# Antibody Fv designs against a GntR-type HTH domain from Agrobacterium vitis

The target is the GntR-type helix-turn-helix (HTH) domain of an uncharacterized transcriptional regulator from the TAR-I ttuE-ttuC' intergenic region of Agrobacterium vitis. Its site is largely helical, with adjoining strand and loop residues, and places a hydrophobic patch beside a group of charged side chains.

Target sequence: AGRVSAAYHAIRNAIRTNVFPPGYQAAEIEIARQLGMSRTPVHEAMARLQEDGLVRILPKKGIIICAL

The binder is an antibody Fv of 229 residues, which starts as: VH: QVQLVQSGAEVKKPGASVKVSCKASGYTSPLFEDHWVRQAPGQGLEWMGRISTLLNLTKYAPRLQDRVTMTRDTSTSTVYMELSSLRSEDTAVYYCAREESSRYDYWGQGTTVTVSS VL: DVVMTQSPLSLPVTLGQPASISCKSSQSLDFDDDYTMLNWFQQRPGQSPRRLIYEASNRDSGVPDRFSGSGSGTDFTLKISRVEAEDVGVYYCMQDLQGIGTFGQGTRLEIK

Computed backbone of the complex, before any changes:
Amino acid sequence: AGRVSAAYHAIRNAIRTNVFPPGYQAAEIEIARQLGMSRTPVHEAMARLQEDGLVRILPKKGIIICAL
Amino acid sequence: QVQLVQSGAEVKKPGASVKVSCKASGYTSPLFEDHWVRQAPGQGLEWMGRISTLLNLTKYAPRLQDRVTMTRDTSTSTVYMELSSLRSEDTAVYYCAREESSRYDYWGQGTTVTVSS
Amino acid sequence: DVVMTQSPLSLPVTLGQPASISCKSSQSLDFDDDYTMLNWFQQRPGQSPRRLIYEASNRDSGVPDRFSGSGSGTDFTLKISRVEAEDVGVYYCMQDLQGIGTFGQGTRLEIK
């Protein structure tokens, strides 16, 4: 719960501040390692970001940042 | 093609501090980690620490964590490593390295730090 | 406190012959079922290090295919199928599990 929320907000902030620009492909494993988390809470955060229309999940790879 | 250029050689006395800079230029992926690695004369590589792009999280080698600080200045694309309370065994070449998206690896040219009385 | 142990520490090899370097860790380096956090680095004389292999078996861009990495858990191997003159240098394994890195002692490869 806390880890999923932390991952969600870290990625969302990166998108909002254009650190992750539209079209960028971010690897799930790298996000997990940078946040000091397993891949599970990161994947759940990615699913929430996809529901919000901010990213699209690339199976077995990570996410691609959607155009705003 | 990222290039990492480090600050010049330093000569320090025991008990002082040193701050080495590492400036990145060229295309840079948004997701990367910067590492510092040192090598004493005739010795192997010693990992010192890393700083991530997400949240600027730092992790340091336990042997050094009381004395090392790593920071990033995003406006100048520069990462810094500061080592305090220097001892003669801190004499080494200090390298910065950037790992981009787990697939690309870039290294600076090294900075010689000599600690002598 | 992950300890990385390389063998041999000195490896004289005849040009054109294979070389093999072993690296053992005191703990499993498996991050999960899909990823193992073991890297191999090369340092040629007078140069900065460069990474050859990441995640135990993936070659970095521009690394010749004569270099290969294998292993999981605690036992890892770097192989060079045919040693060339430019392969002279020191080779290091490095674990990167949980954000704290540790290098092995290094293996000096020399042409005999």

Numbering is sequential along each chain and follows no antibody scheme. Binder residues carry the prefix VH or VL, and all others belong to the target. At the start, VH covers target A10, F20, Y24, E30, Q34 and L35, while VL faces I29, R33 and R39.

Each design is made from, and compared with, the best design so far, called the template. All structures and binding outcomes are computed predictions, not measurements.

## CDR-H1 and CDR-H3 around target F20 and E30

Introduced into the binder, VH P30M gives a predicted affinity that is severely compromised. The proline, in CDR-H1, rests against the rings of target F20 and Y24. With methionine, the complex cannot be modelled reliably, so the new contacts are unknown. A compact, rigid proline may both fit this aromatic surface and hold the loop in shape, and it stays in the template.

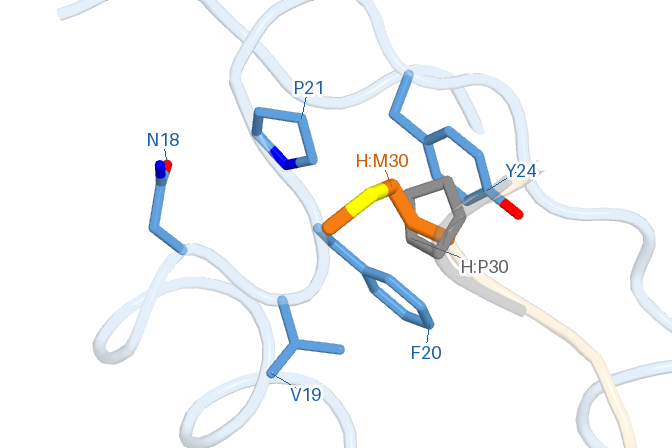
VH P30M near target V19, F20, P21 and Y24, with the old side chain in gray, the new one in orange and target residues in blue. Only one of the repeated predictions is pictured each time, with dashes for its possible hydrogen bonds; only those that persist from model to model count as bonds in the text.

Benchmarked against the template, the design with VH E33Q and VH S102G ranks higher for predicted binding. In CDR-H1, glutamine keeps the packing on target Q34 while removing a negative charge close to target E30. In CDR-H3, glycine gives up the serine's hydrogen bond to E30. Elsewhere, VH E99 gains a salt bridge with target R33, although VL F31 loses its contact with that arginine and VL D96 its backbone hydrogen bond. Relief of charge repulsion is a plausible cause, but neither replacement is tested alone. Both enter the template.

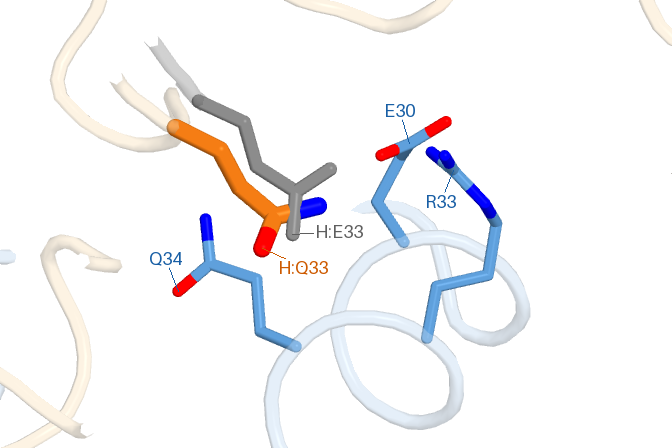
VH E33Q with target E30, R33 and Q34.

## CDR-H2 beside target Q34

VH S52H is predicted to make a much worse binder. The serine sits directly against target Q34, and the histidine design yields no dependable model of the complex. A ring is probably too bulky for this close approach. Serine is retained.

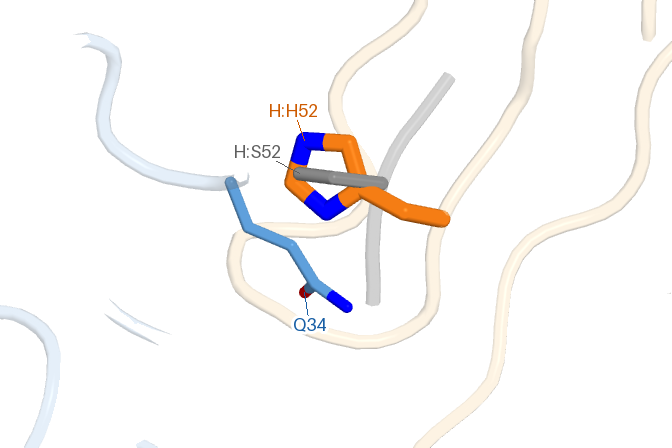
VH S52H beside target Q34.

It would seem that VH K59Y leaves predicted affinity for the target lower. The lysine has no lasting contact with the target, whereas tyrosine hydrogen bonds to the backbone of Q34 and L35. Across the interface, however, VL F31 parts from target A32 and VL M37 from I29. The new bonds may shift the Fv at the expense of VL packing, and the template is unchanged.

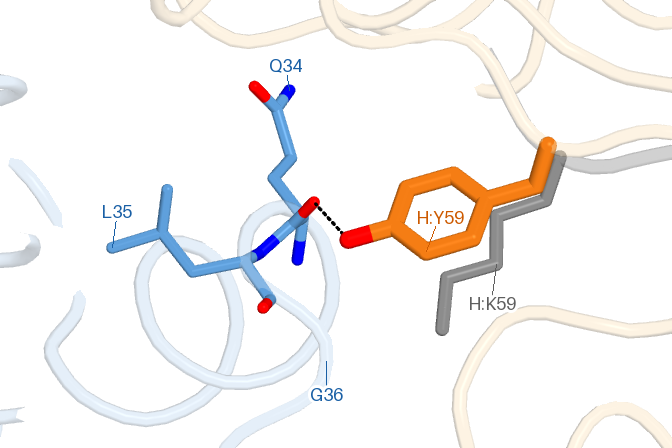
VH K59Y with target Q34, L35 and G36.

## CDR-L1 at target R39 and the VH loops around Q34

A replacement is made in CDR-L1: VL D32N. The predicted outcome for binding is a steep decline. Aspartate forms a salt bridge with target R39, while the similarly sized but neutral asparagine only grazes S38. Backbone hydrogen bonds from VH L31 to target Y24 and from VH F32 to Q34 also disappear. The charge appears to help position the whole Fv, and aspartate is kept.

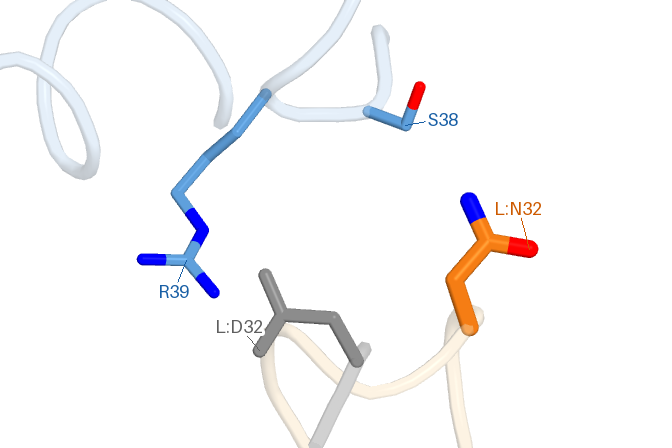
VL D32N with target S38 and R39.

VH L54M renders the binder less potent in the prediction. This CDR-H2 leucine lies against target F20, I31, Q34 and L35. Methionine keeps those partners and extends to A10 and I11, but VH Q33 loses target Q34, VH L55 loses N13 and VL F31 loses A32. The longer side chain may reach farther only by displacing other parts of the binder. It is not carried forward.

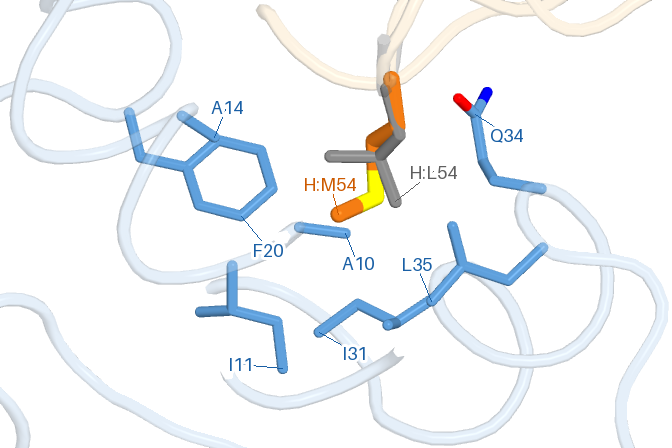
VH L54M among target A10, I11, F20, I31, Q34 and L35.

Introduced together, VH L31Y and VH T53L give a predicted affinity that is greatly reduced. In the template, VH L31 contacts target F20, Y24, E30 and Q34, and VH T53 hydrogen bonds to Q34. No reliable bound arrangement emerges for the pair. Both replacements add bulk and one removes a hydroxyl, so either could be responsible. Neither is adopted.

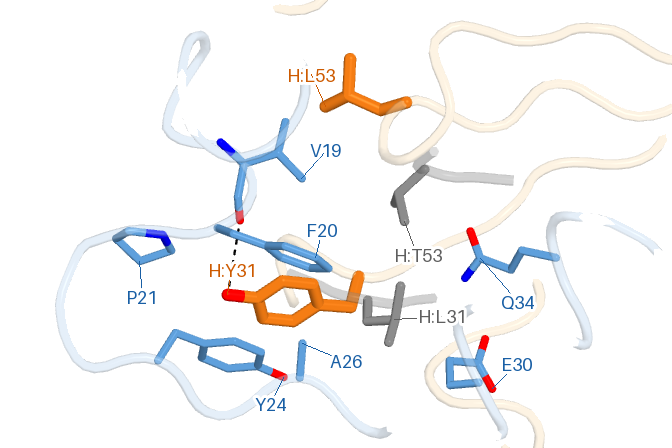
VH L31Y and VH T53L with target F20, Y24, E30 and Q34.

Compared with the template, the design with VH S52N and VL D32W ranks far lower for predicted binding and is set aside. It alters both the serine against target Q34 and the aspartate paired with R39, and its modelled complex is too uncertain to show contacts. Tryptophan cannot form the salt bridge, which makes it a likely cause given the VL D32N result, though this design does not separate the two.

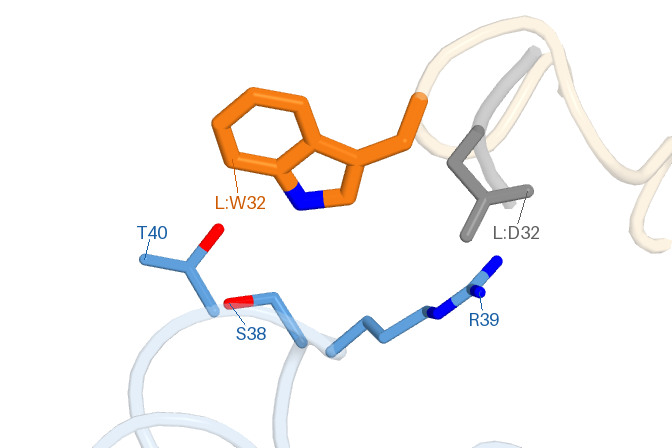
VL D32W near target S38, R39 and T40.

VH T53S is predicted to make a better binder, and it joins the template. Serine keeps a hydrogen bond to target Q34, although the backbone bond from this position lapses. VH L31 exchanges its contact with target Q34 for one with A26, and VH L54 comes away from F20 and I31. These contacts do not readily explain the gain. Removing the threonine methyl group may let CDR-H2 settle with less strain.

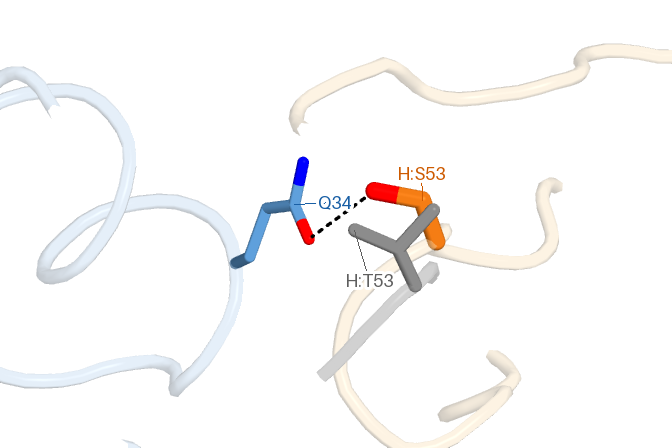
VH T53S beside target Q34.

## CDR-L3

VL I100T would seem to leave predicted affinity about where it was. Neither isoleucine nor the smaller, polar threonine engages the target steadily, which probably explains the tolerance. The hydrogen bond from VH S53 to target Q34 is lost without evident cost. The template keeps isoleucine.

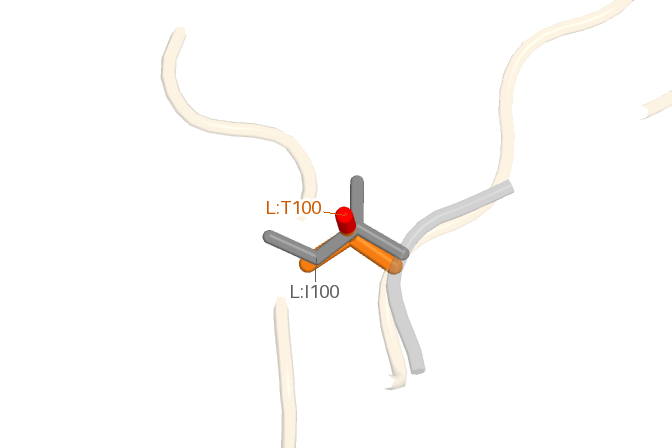
VL I100T, with no target residue close enough to be drawn.

## CDR-H2 and CDR-H3 along the target helix from I29 to L35

A replacement is made in CDR-H2: VH L54F. The computed outcome for binding is a decline. Leucine now touches target Q34 and L35, and phenylalanine adds A10, I11 and F20, while VH L57 loses its hold on L35. As with methionine, a larger hydrophobic residue covers more surface yet fares worse, suggesting that shape matters more here than reach. Leucine remains.

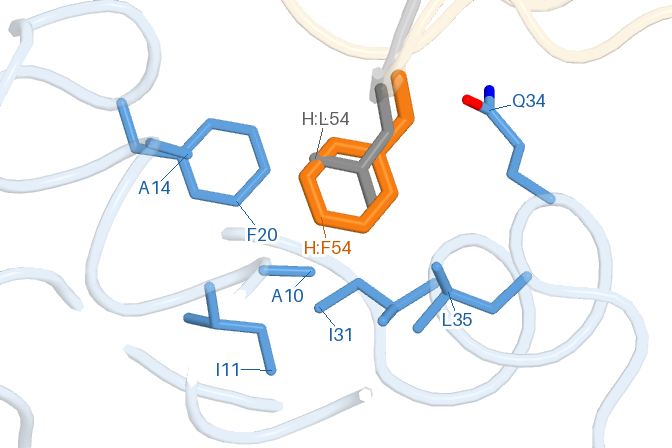
VH L54F among target A10, I11, F20, Q34 and L35.

Together, VH R50S and VH G102Y are expected to render the binder less potent. The CDR-H2 arginine only brushes target R33 and Q34, and serine makes no stable contact. In CDR-H3, tyrosine replaces a glycine that scarcely reaches E30, lying against I29, E30 and R33 and adding a backbone hydrogen bond to E30. Meanwhile, VH Q33 and VH S52 lose their packing on target Q34. The ring may disturb that fit, but loss of the arginine could also contribute. Both replacements are dropped.

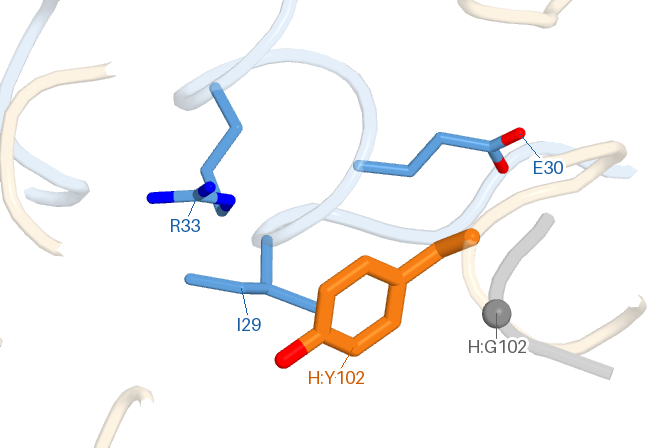
VH G102Y with target I29, E30 and R33.

Introduced into CDR-H2, VH S52Y and VH L55S give a modelled affinity that is sharply lower. Tyrosine still meets target Q34, but shortening VH L55 to serine removes its packing on A10 and leaves only glancing contact with Q34 and L35. VH P30 also separates from target F20. Crowding by the ring, as suspected for VH S52H, and loss of hydrophobic surface are both plausible. The template stands.

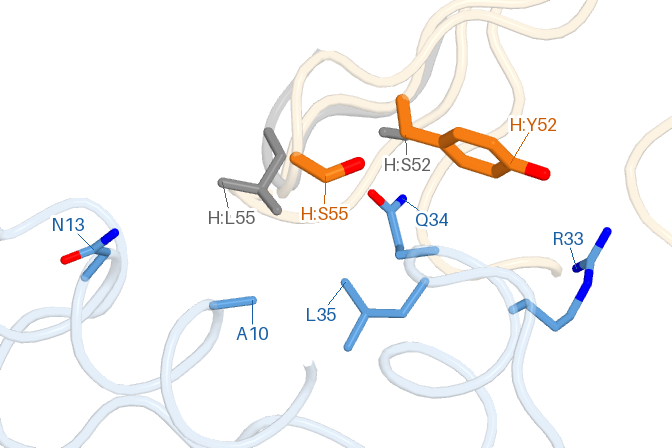
VH L55S and VH S52Y with target A10, N13, R33, Q34 and L35.

## Polar contacts at target R39, Q34 and E30

Benchmarked against the template, the VL D32V design ranks far lower for predicted binding. Valine offers no charge to pair with target R39, and no trustworthy complex is obtained. Asparagine, valine and, in a paired design, tryptophan all accompany large losses at this position. Their shared lack of negative charge points to the salt bridge, and aspartate stays.

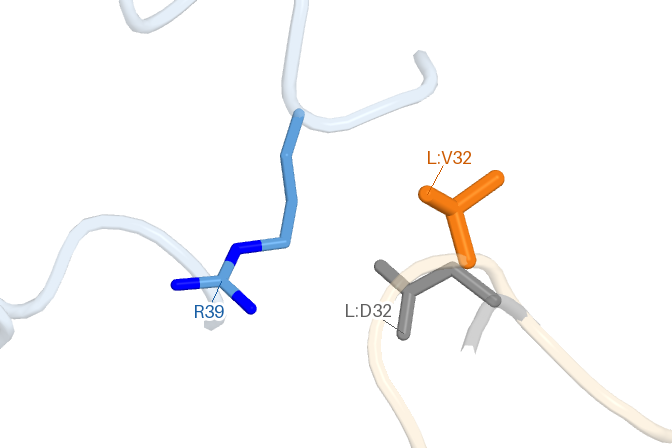
VL D32V beside target R39.

VH S53H probably makes a much worse binder, according to the prediction. Histidine loses the serine's hydrogen bond to target Q34 and only skims V19. In neighbouring CDR-H1, VH P30 and VH L31 both leave target F20, and VH F32 loses its backbone bond to Q34. With serine ahead of threonine, and the histidine and leucine designs far behind, the position appears to suit a small hydroxyl side chain. Serine is kept.

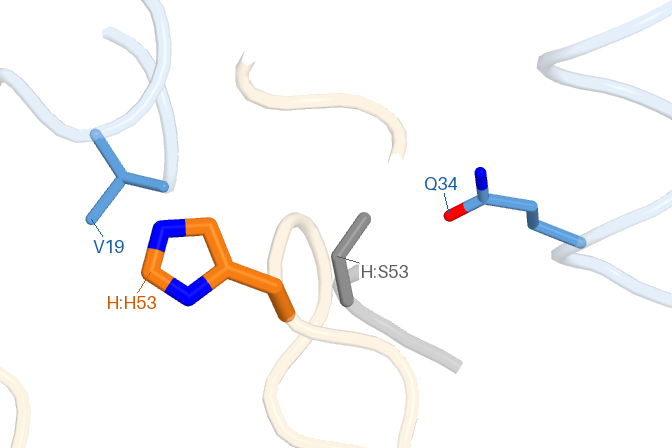
VH S53H with target V19 and Q34.

It would seem that VH G102N leaves computed affinity lower. Where glycine hardly meets target E30, asparagine packs against it and hydrogen bonds to it. As in the design containing VH G102Y, though, VH Q33 and VH S52 come away from target Q34, and here VH R50 also approaches the like-charged R33. A side chain at this point in CDR-H3 may cost more around Q34 than it earns at E30. Glycine remains.

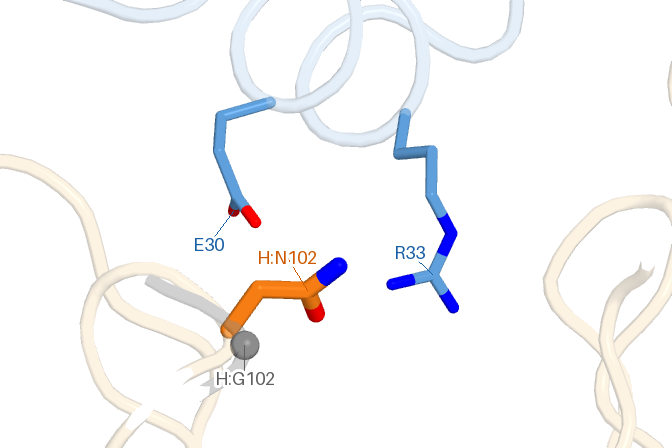
VH G102N with target E30 and R33.

## CDR-L2

A replacement is made in CDR-L2: VL D60A. The predicted outcome for binding is a slight improvement, and alanine enters the template. Neither residue is in steady contact with the target, and no contacts change elsewhere. The replacement removes a negative charge, but the contacts offer no explanation for the small gain.

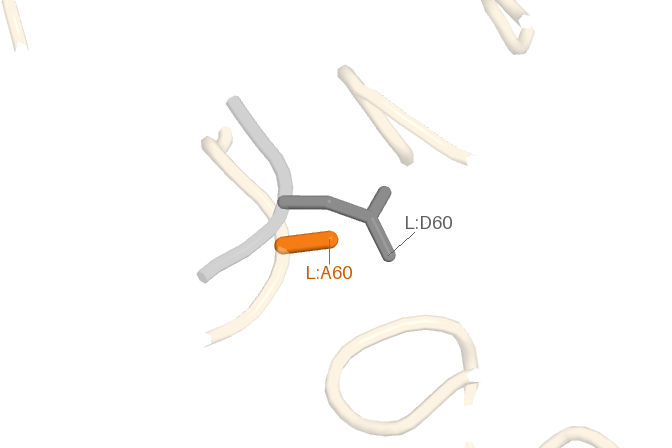
VL D60A, with no target residue near enough to be shown.

## CDR-H1 and CDR-H2 at target F20 and Q34

VH P30W renders the binder less potent in the model. Proline contacts target V19, F20 and Y24, while tryptophan keeps V19 and Y24 but trades F20 for P21. New packing of VH L31 on target Q34 and of VL D34 on R39 does not compensate. Taken with VH P30M, this suggests that hydrophobic bulk is no substitute for the compact proline ring, which is retained.

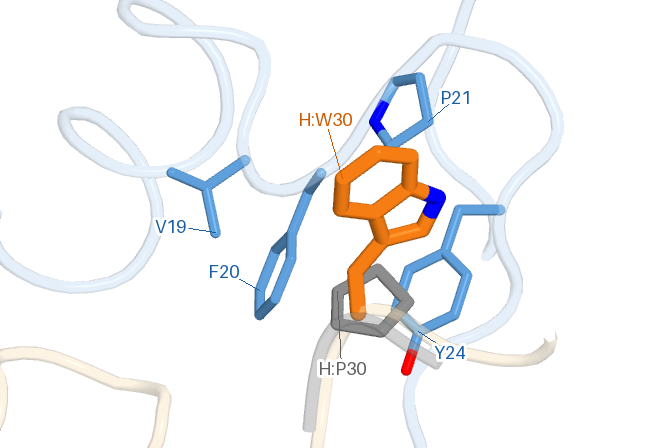
VH P30W with target V19, F20, P21 and Y24.

Introduced alone, VH S52N gives a predicted affinity that is essentially conserved. Asparagine lies against target Q34, as serine does, and adds a hydrogen bond to its backbone. Other changes may balance out: VH L54 regains target F20, for example, while VH Q33 loses Q34 and VH L57 loses L35. The position thus seems to accept a modest polar residue. Although the template has changed in between, the result also points to VL D32W as the main liability in the earlier pair. Serine stays.

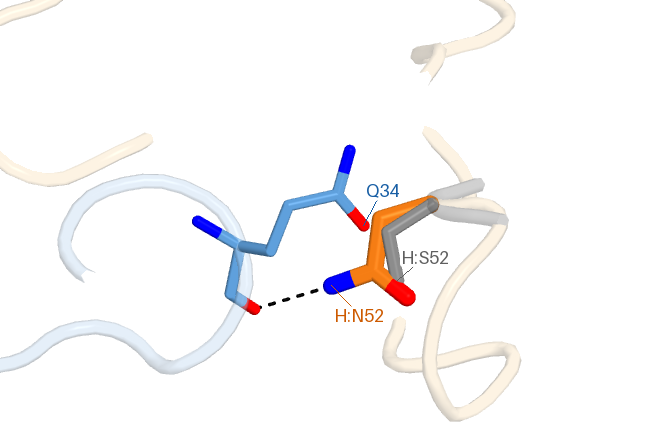
VH S52N beside target Q34.

## The whole interface

The best design carries VH E33Q, VH T53S, VH S102G and VL D60A. It ranks far above the starting design for predicted binding, and its interface is modelled with confidence.

Final sequence: VH: QVQLVQSGAEVKKPGASVKVSCKASGYTSPLFQDHWVRQAPGQGLEWMGRISSLLNLTKYAPRLQDRVTMTRDTSTSTVYMELSSLRSEDTAVYYCAREESGRYDYWGQGTTVTVSS VL: DVVMTQSPLSLPVTLGQPASISCKSSQSLDFDDDYTMLNWFQQRPGQSPRRLIYEASNRASGVPDRFSGSGSGTDFTLKISRVEAEDVGVYYCMQDLQGIGTFGQGTRLEIK

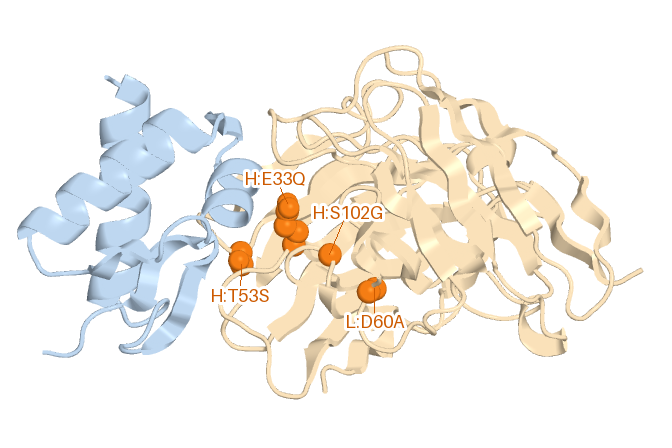
The final complex, with the target in pale blue, the binder in pale orange and side chains that differ from the start as orange spheres.

The predictions favor acidic side chains opposite the target's arginines. VL D32 at R39 has the clearest support. VL D34 also pairs with R39, and VL D96 and VH E99 with R33, while VL F31, VL Y35 and VL M37 cover I29, though none of these is varied. Near target E30, the favored combination is a neutral glutamine at VH 33 with glycine at VH 102.

Around target Q34, the predictions favor small polar residues: serine at VH 53, and serine or asparagine at VH 52. On the hydrophobic surface formed by A10, V19, F20, Y24 and L35, they favor proline at VH 30 and leucine at VH 54. Leucines at VH 31, VH 55 and VH 57 complete this packing but are not tested individually.

The replacements to avoid are those that remove the charge at VL 32, place rings at VH 52 or VH 53, or enlarge VH 30, VH 54 or VH 102. On this target, a larger side chain often gains local contacts while others are lost elsewhere, and predicted binding falls.